User: The target is a YCII-related domain-containing protein from Actinomycetes: MTDYVFSFRVPADYAPNAETPAEWQAWFGELGPALVNIGHAVTEHAVLGEIGGAGSRFVAYSIVAAEDLDAALALAKDCPVLRVGGGVEVGPVMAVAGS
The starting binder is a nanobody: QVQLVESGGGLVQAGGSLRLSCAASGRTDHISLMGWFRQAQGKEREFVATISWEDGSTYYTNSVKGRFTISRDDATNTVYLQMNSLKPEDTAIYYCAAILFLFGVNIEEENSYAYWGQGTQVTVSS

Co-folded model of the target and the binder:
């Protein structure tokens, strides 16, 4: 088991609607014990330097436990941002001793 | 994953005071806000007050400002609603509710709250 950072992005023109909180809460419920840290959403963002293409914007992060990267991606597949043209970046947390 | 249990409801005369408590258990480290809604007979459930777990900021509906005070005890994962100068129109079932993740949230909308208690009756007699 390794902790993975999930970084969430949505299209630049995306706006949440009244059902958005419930959709996220349902997905977090499905993650269950794998959700190590629910994380934080941000109120705004800015970019310094080059971070690649796209008109997407960073909106939140979470920490999720999985056996490996493929398992982490499988957990991310139902994330609400994927249904609105957004994406999830996933990377393993570096550990001092390994886990 | 989070359980909320209210207590402290009851019958009180107009002008009196009552203190509600809501104890949270389970995955309480994921709570961002906890607060109170109320539902009077024949009406929709309405926002009363909420408090941020991160910085302690408080938010109130206009009809309770100056009379109600929301507070928290981090050691016991408990939120309190001190209700002073109670009026008959404060009569309602009071529900404790929690928000875990703040994306797309409107703190006055019940759909933003993931977990709910079973409610406690407050009755204010004239």
Where do they meet?

Reply: Nothing here has been made or tested; structures and binding outcomes alike are predictions. Numbering is sequential along each chain, with no antibody scheme.

The site spans a target helix bearing Trp24 and Phe28, nearby loops and several strands. In the binder's CDR1, Arg27 and His30 meet the target's Leu35 to Ile38 loop. In CDR3, Phe101 and Phe103 both lie against target Trp24, while Leu100, Val105 and Ala114 touch target Ile38, Pro21 and Gln25, respectively.

User: Were the binder to carry phenylalanine in place of His30, how would it fare?

Reply: Likely better, and it becomes the running best. Histidine rests on target Leu35 and Ile38 and hydrogen-bonds to Val36's backbone. Phenylalanine gives up that bond but covers the loop from Leu35 through Ile38, suggesting that nonpolar coverage is worth more here.

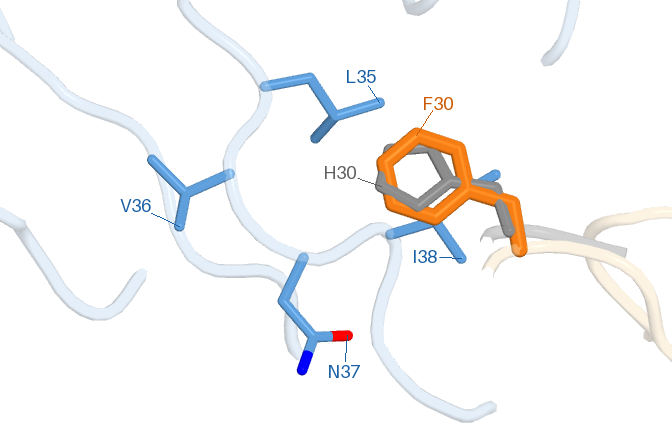
Phenylalanine in place of His30 beside target Leu35 to Ile38, with the old side chain gray, the new orange and target residues blue. Dashes in these pictures mark polar contacts in a single prediction; only those that persist from model to model count as bonds in the text.

User: Would asparagine in place of Phe30 make the binder better?

Reply: Probably not; it looks far worse. Asparagine hydrogen-bonds to target Asn37 and keeps Ile38, but seems too small and polar to cover Leu35 and Val36. Binder Phe101 also loses target His40, and Val105 loses Pro21.

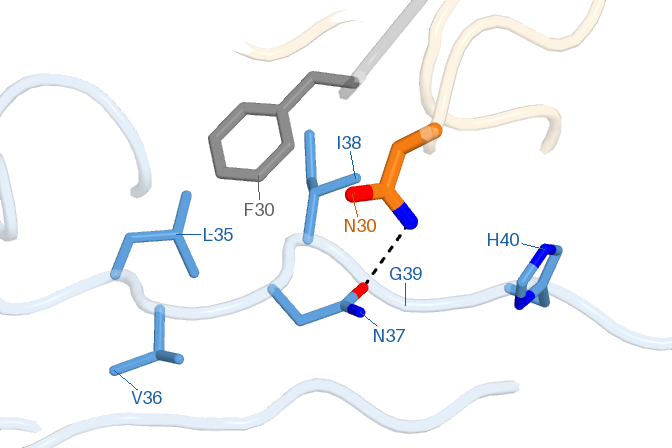
Asparagine in place of Phe30, with target Leu35 to His40.

User: What follows for binding from methionine in place of Asn111, in CDR3?

Reply: Nothing, by prediction, so Asn111 stays. Asparagine only grazes target Ala18, Pro21 and Ala22. Methionine reaches Glu19, and binder Ser112 picks up Pro21, but these contacts may be too peripheral to matter.

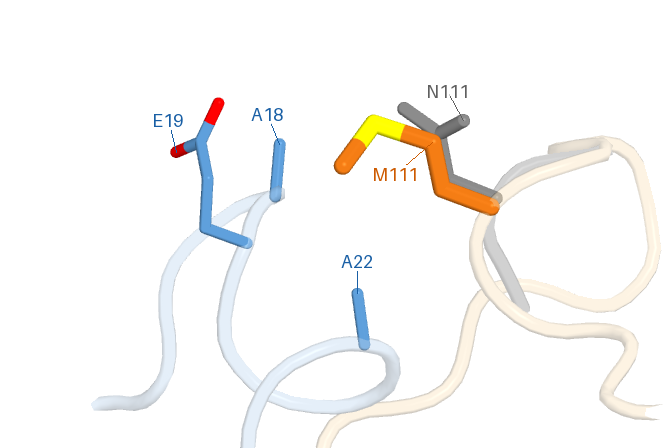
Methionine in place of Asn111, with target Ala18, Glu19 and Ala22.

User: What does tyrosine in place of Leu100 do to the strength of the complex?

Reply: It is predicted to weaken it greatly. Both residues lie against target Ile38, but binder Phe30 now loses Val36. The bulkier ring may disturb the neighbouring packing, though the contacts hardly explain so large a drop.

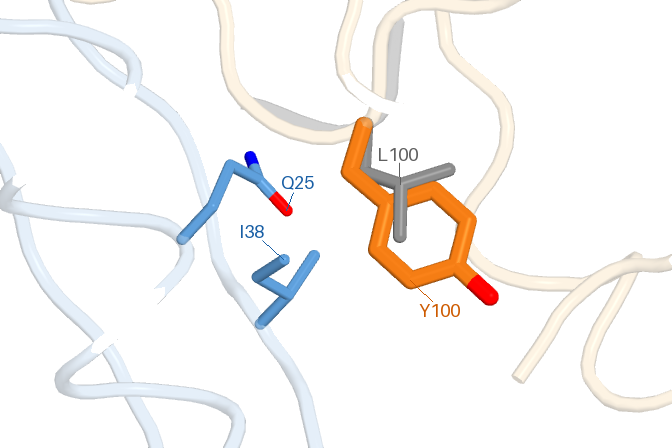
Tyrosine in place of Leu100, with target Gln25 and Ile38.

User: How does leucine in place of Val105 alter recognition of the target?

Reply: Predicted recognition worsens sharply. Valine sits against target Pro21, whereas the leucine variant cannot be placed reliably on the target. A longer side chain may not fit, but there are no new contacts to confirm that.

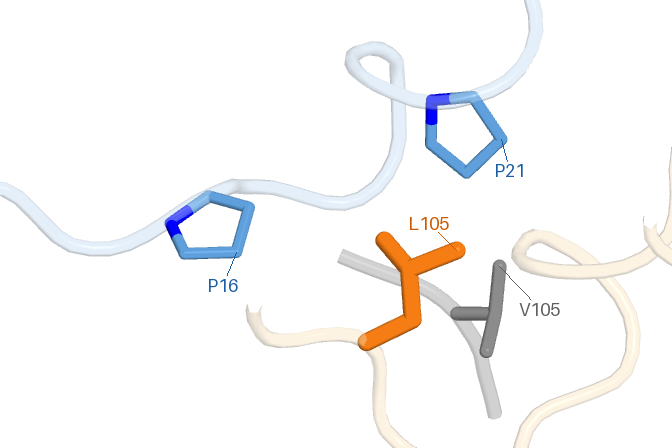
Leucine in place of Val105, with target Pro16 and Pro21.

User: With tyrosine in place of Phe101, how would the binder compare with the running best?

Reply: Likely far worse. Phenylalanine occupies a largely hydrophobic pocket formed by target Trp24, Phe28, Ile38, His40 and Ala60. No dependable binding arrangement emerges with tyrosine; perhaps its hydroxyl is costly to bury there.

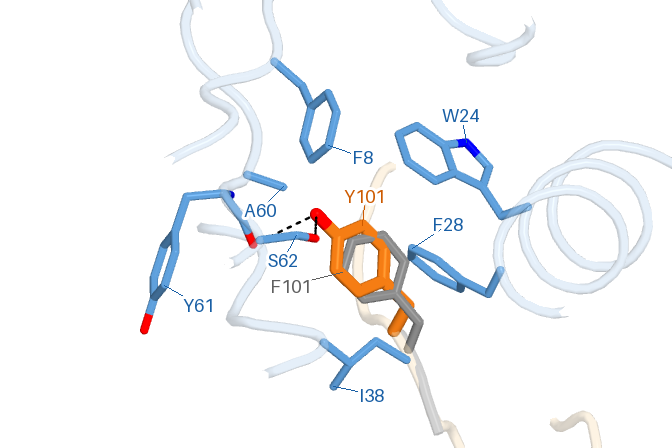
Tyrosine in place of Phe101, with target residues including Trp24, Phe28, Ile38 and Ala60.

User: Would tryptophan in place of Phe30 improve the binder?

Reply: Probably not; it looks about the same, and Phe30 stays. Tryptophan covers the same target stretch, Leu35 through Ile38, while binder Val105 loses Pro21. The larger ring appears tolerated without adding anything.

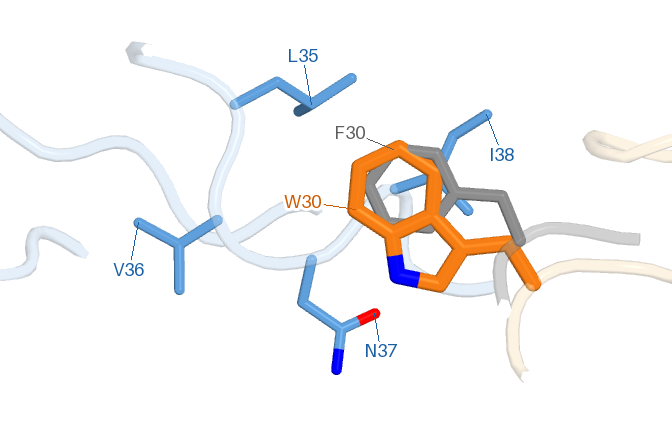
Tryptophan in place of Phe30, with target Leu35 to Ile38.

User: How would you sum up the effect of leucine in place of Phe101?

Reply: A steep predicted decline. Phenylalanine's ring meets the target's aromatic Trp24 and Phe28, while the leucine variant's position on the target is uncertain. Being hydrophobic is apparently not enough for this pocket.

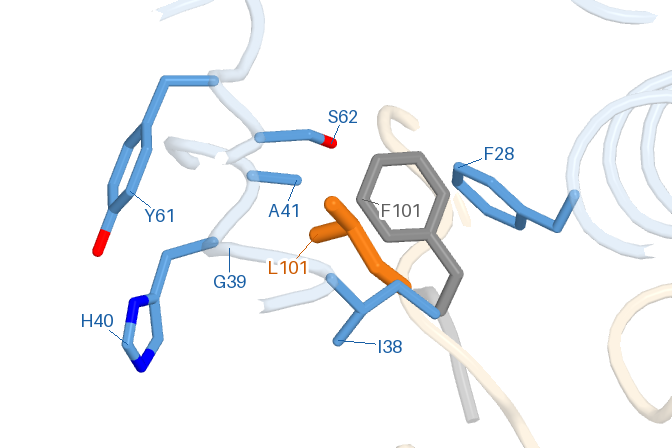
Leucine in place of Phe101, with target residues including Phe28, Ile38 and His40.

User: What does tyrosine in place of Phe103 do to the complex?

Reply: It is expected to strengthen it, making this the running best. Both rings contact target Tyr14, Pro16, Thr20, Trp24, Ala41 and Val59. The hydroxyl may suit a pocket with polar groups on Tyr14 and Thr20, but no new hydrogen bond appears, so the gain is unexplained.

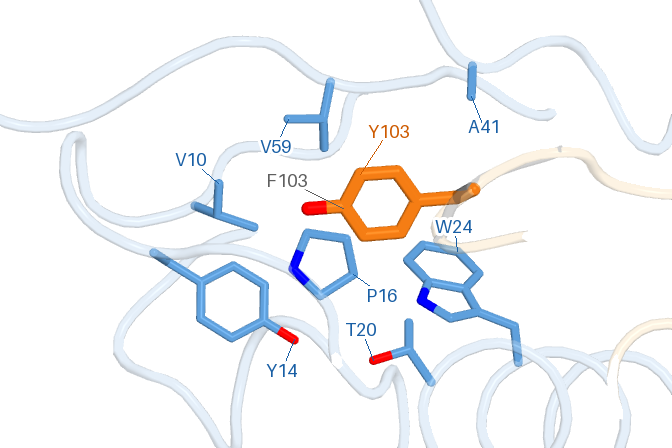
Tyrosine in place of Phe103, with target residues including Tyr14, Pro16, Thr20 and Trp24.

User: How does lysine in place of Gly104 affect recognition?

Reply: Modelled recognition becomes far worse. Glycine just brushes target Pro16, Asn17 and Pro21, and the lysine variant finds no trustworthy placement. There may be little room here, or the binder's loop may need glycine's backbone freedom.

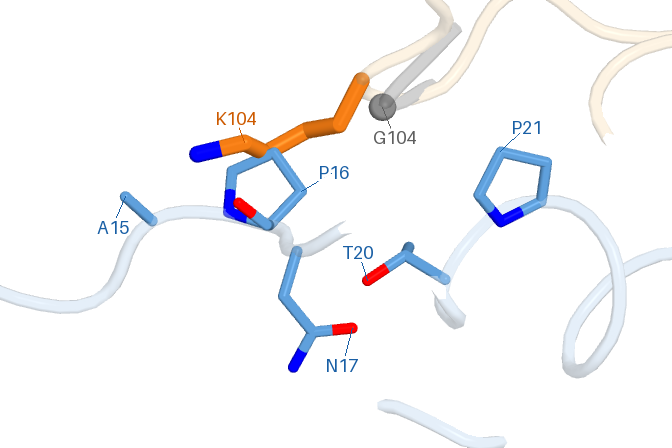
Lysine in place of Gly104, laid onto the earlier design's pose, with target residues including Pro16, Asn17 and Pro21.

User: Were the binder to carry lysine in place of Ser32, in CDR1, how would it fare?

Reply: Likely better, and the mutation joins Phe30 and Tyr103 in the running best. Serine makes no lasting target contact. Lysine hydrogen-bonds to the backbone of target Gly39 and lies against His40, which binder Phe101 no longer touches. Its length probably brings the amino group within reach of a backbone carbonyl.

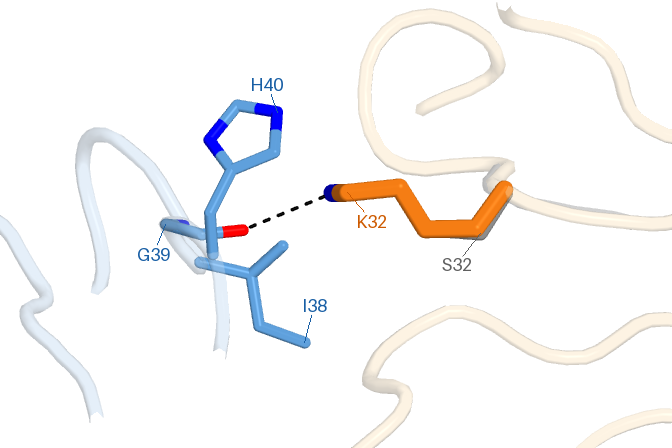
Lysine in place of Ser32, with target Ile38, Gly39 and His40.

User: Would leucine in place of Gly104 help?

Reply: Probably not; it looks far worse. Leucine settles against target Pro16, which glycine only skims, and binder Phe101 regains His40. However, binder Tyr103 loses Tyr14 and Pro16, suggesting that a side chain here unseats the neighbouring ring.

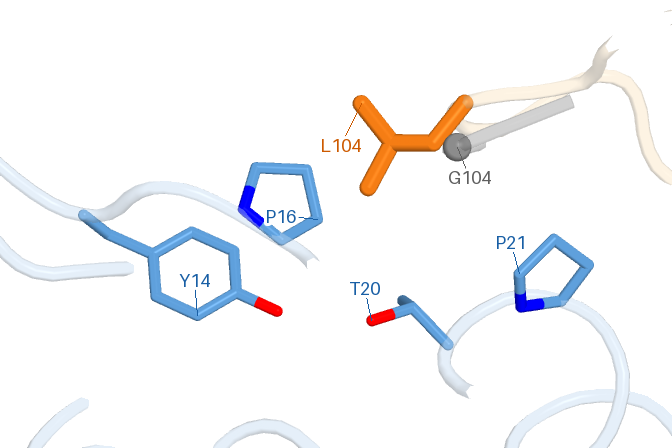
Leucine in place of Gly104, with target Tyr14, Pro16, Thr20 and Pro21.

User: Briefly, what is the binding consequence of tryptophan in place of Phe101?

Reply: Essentially none is predicted, so Phe101 remains. In the running best, phenylalanine touches target Trp24, Phe28, Ile38, Gly39 and Ala60. Tryptophan keeps these and adds His40, so the pocket seems to accept a larger aromatic without rewarding it.

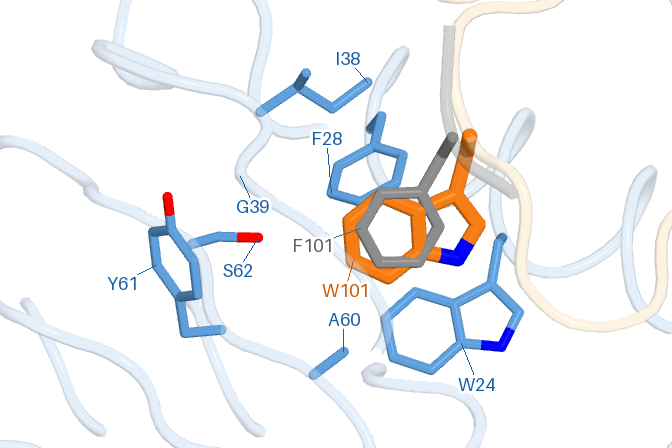
Tryptophan in place of Phe101, with target residues including Trp24, Phe28, Ile38 and Ala60.

User: What does tyrosine in place of Phe30 do to binding strength?

Reply: It weakens it, by prediction. Tyrosine keeps target Asn37 and Ile38 and hydrogen-bonds to Val36's backbone, but loses phenylalanine's packing against Leu35 and Val36. Binder Leu100 also loses Ile38, while Phe101 gains His40. As with histidine and asparagine, a hydrogen bond seems a poor trade for nonpolar coverage.

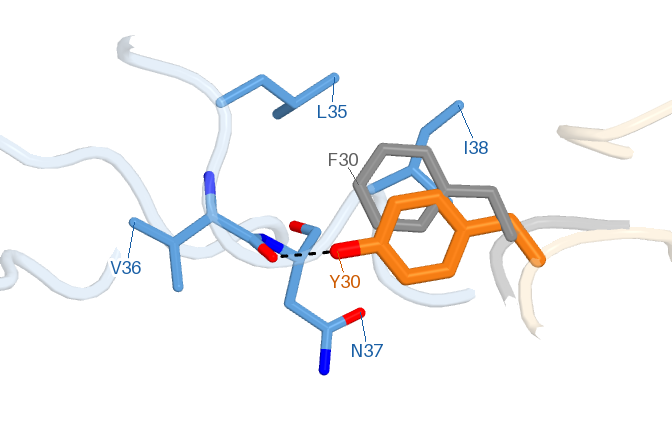
Tyrosine in place of Phe30, with target Leu35 to Ile38.

User: How does valine in place of Ile107, in CDR3, alter recognition?

Reply: Predicted recognition is about the same, and Ile107 stays. Neither residue keeps steady contact with the target, which probably explains the tolerance. Binder Asn111 gains a backbone hydrogen bond to target Gln25, without evident benefit.

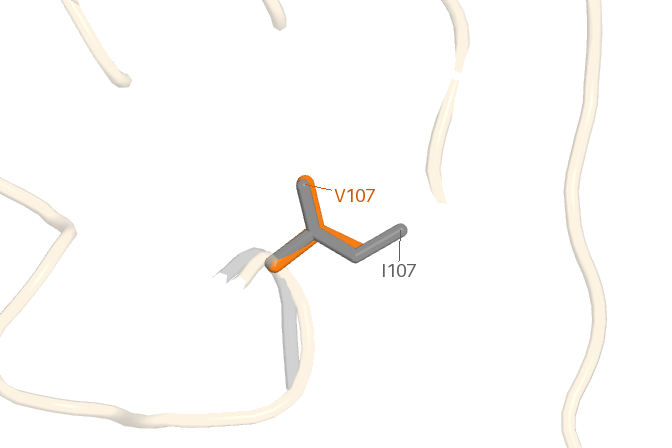
Valine in place of Ile107, with no target residue close enough to draw.

User: With Tyr103 and Lys32 now present, how would leucine in place of Phe101 fare?

Reply: Likely far worse than the running best. Leucine retains target Trp24 and Phe28 and touches His40, but loses Ile38, Gly39 and Ala60. It appears unable to span the pocket as a ring does.

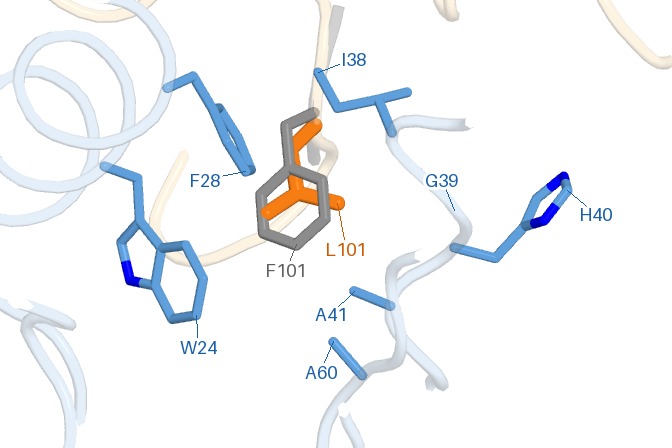
Leucine in place of Phe101, with target residues including Trp24, Phe28, Ile38 and His40.

User: Would tyrosine in place of Phe101 improve that same running best?

Reply: Probably not; it looks worse, though by less than in its earlier trial. Tyrosine keeps phenylalanine's contacts, adds target His40 and hydrogen-bonds to the backbone of Tyr61. That bond may not repay the cost of stripping water from the hydroxyl.

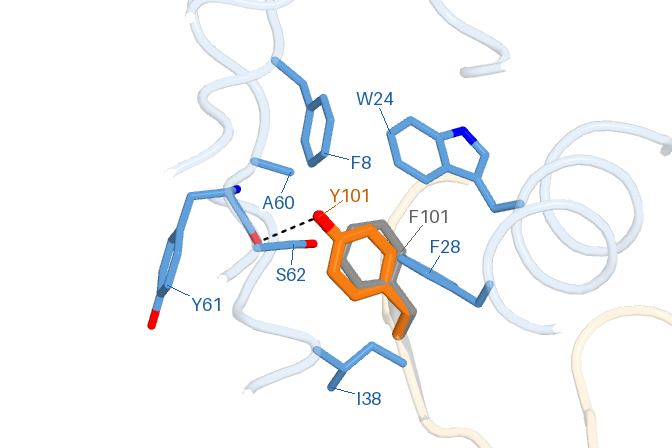
Tyrosine in place of Phe101, with target residues including Trp24, Phe28, Ala60 and Tyr61.

User: Which design comes out best overall?

Reply: The one carrying Phe30, Lys32 and Tyr103: QVQLVESGGGLVQAGGSLRLSCAASGRTDFIKLMGWFRQAQGKEREFVATISWEDGSTYYTNSVKGRFTISRDDATNTVYLQMNSLKPEDTAIYYCAAILFLYGVNIEEENSYAYWGQGTQVTVSS

It is predicted to bind far better than the starting nanobody, and its interface is modelled with confidence. Further hydrogen bonds link binder Arg27 to the backbone of target Gly32 and Leu35, and binder Glu54, in CDR2, to target His40.

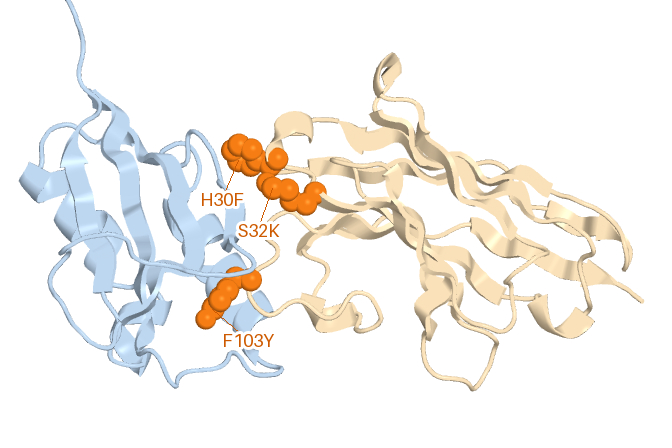
The whole final complex, with the target pale blue, the binder pale orange and side chains that differ from the start as orange spheres.

User: What does this target want from a binder?

Reply: The predictions favor aromatic rings at binder positions 30, 101 and 103. Phenylalanine or tryptophan suits both 30, over the target's Leu35 to Ile38 loop, and 101, against target Trp24 and Phe28. Tyrosine is preferred at 103, beside target Tyr14 and Thr20, and lysine at 32 reaches the target's Gly39 backbone.

They also favor keeping Leu100, Gly104 and Val105, where every larger replacement tried fares far worse, while the mutations at 107 and 111 make little difference. They argue against leucine at 101, and against trading nonpolar packing for a hydrogen bond at 30 or adding a hydroxyl at 101.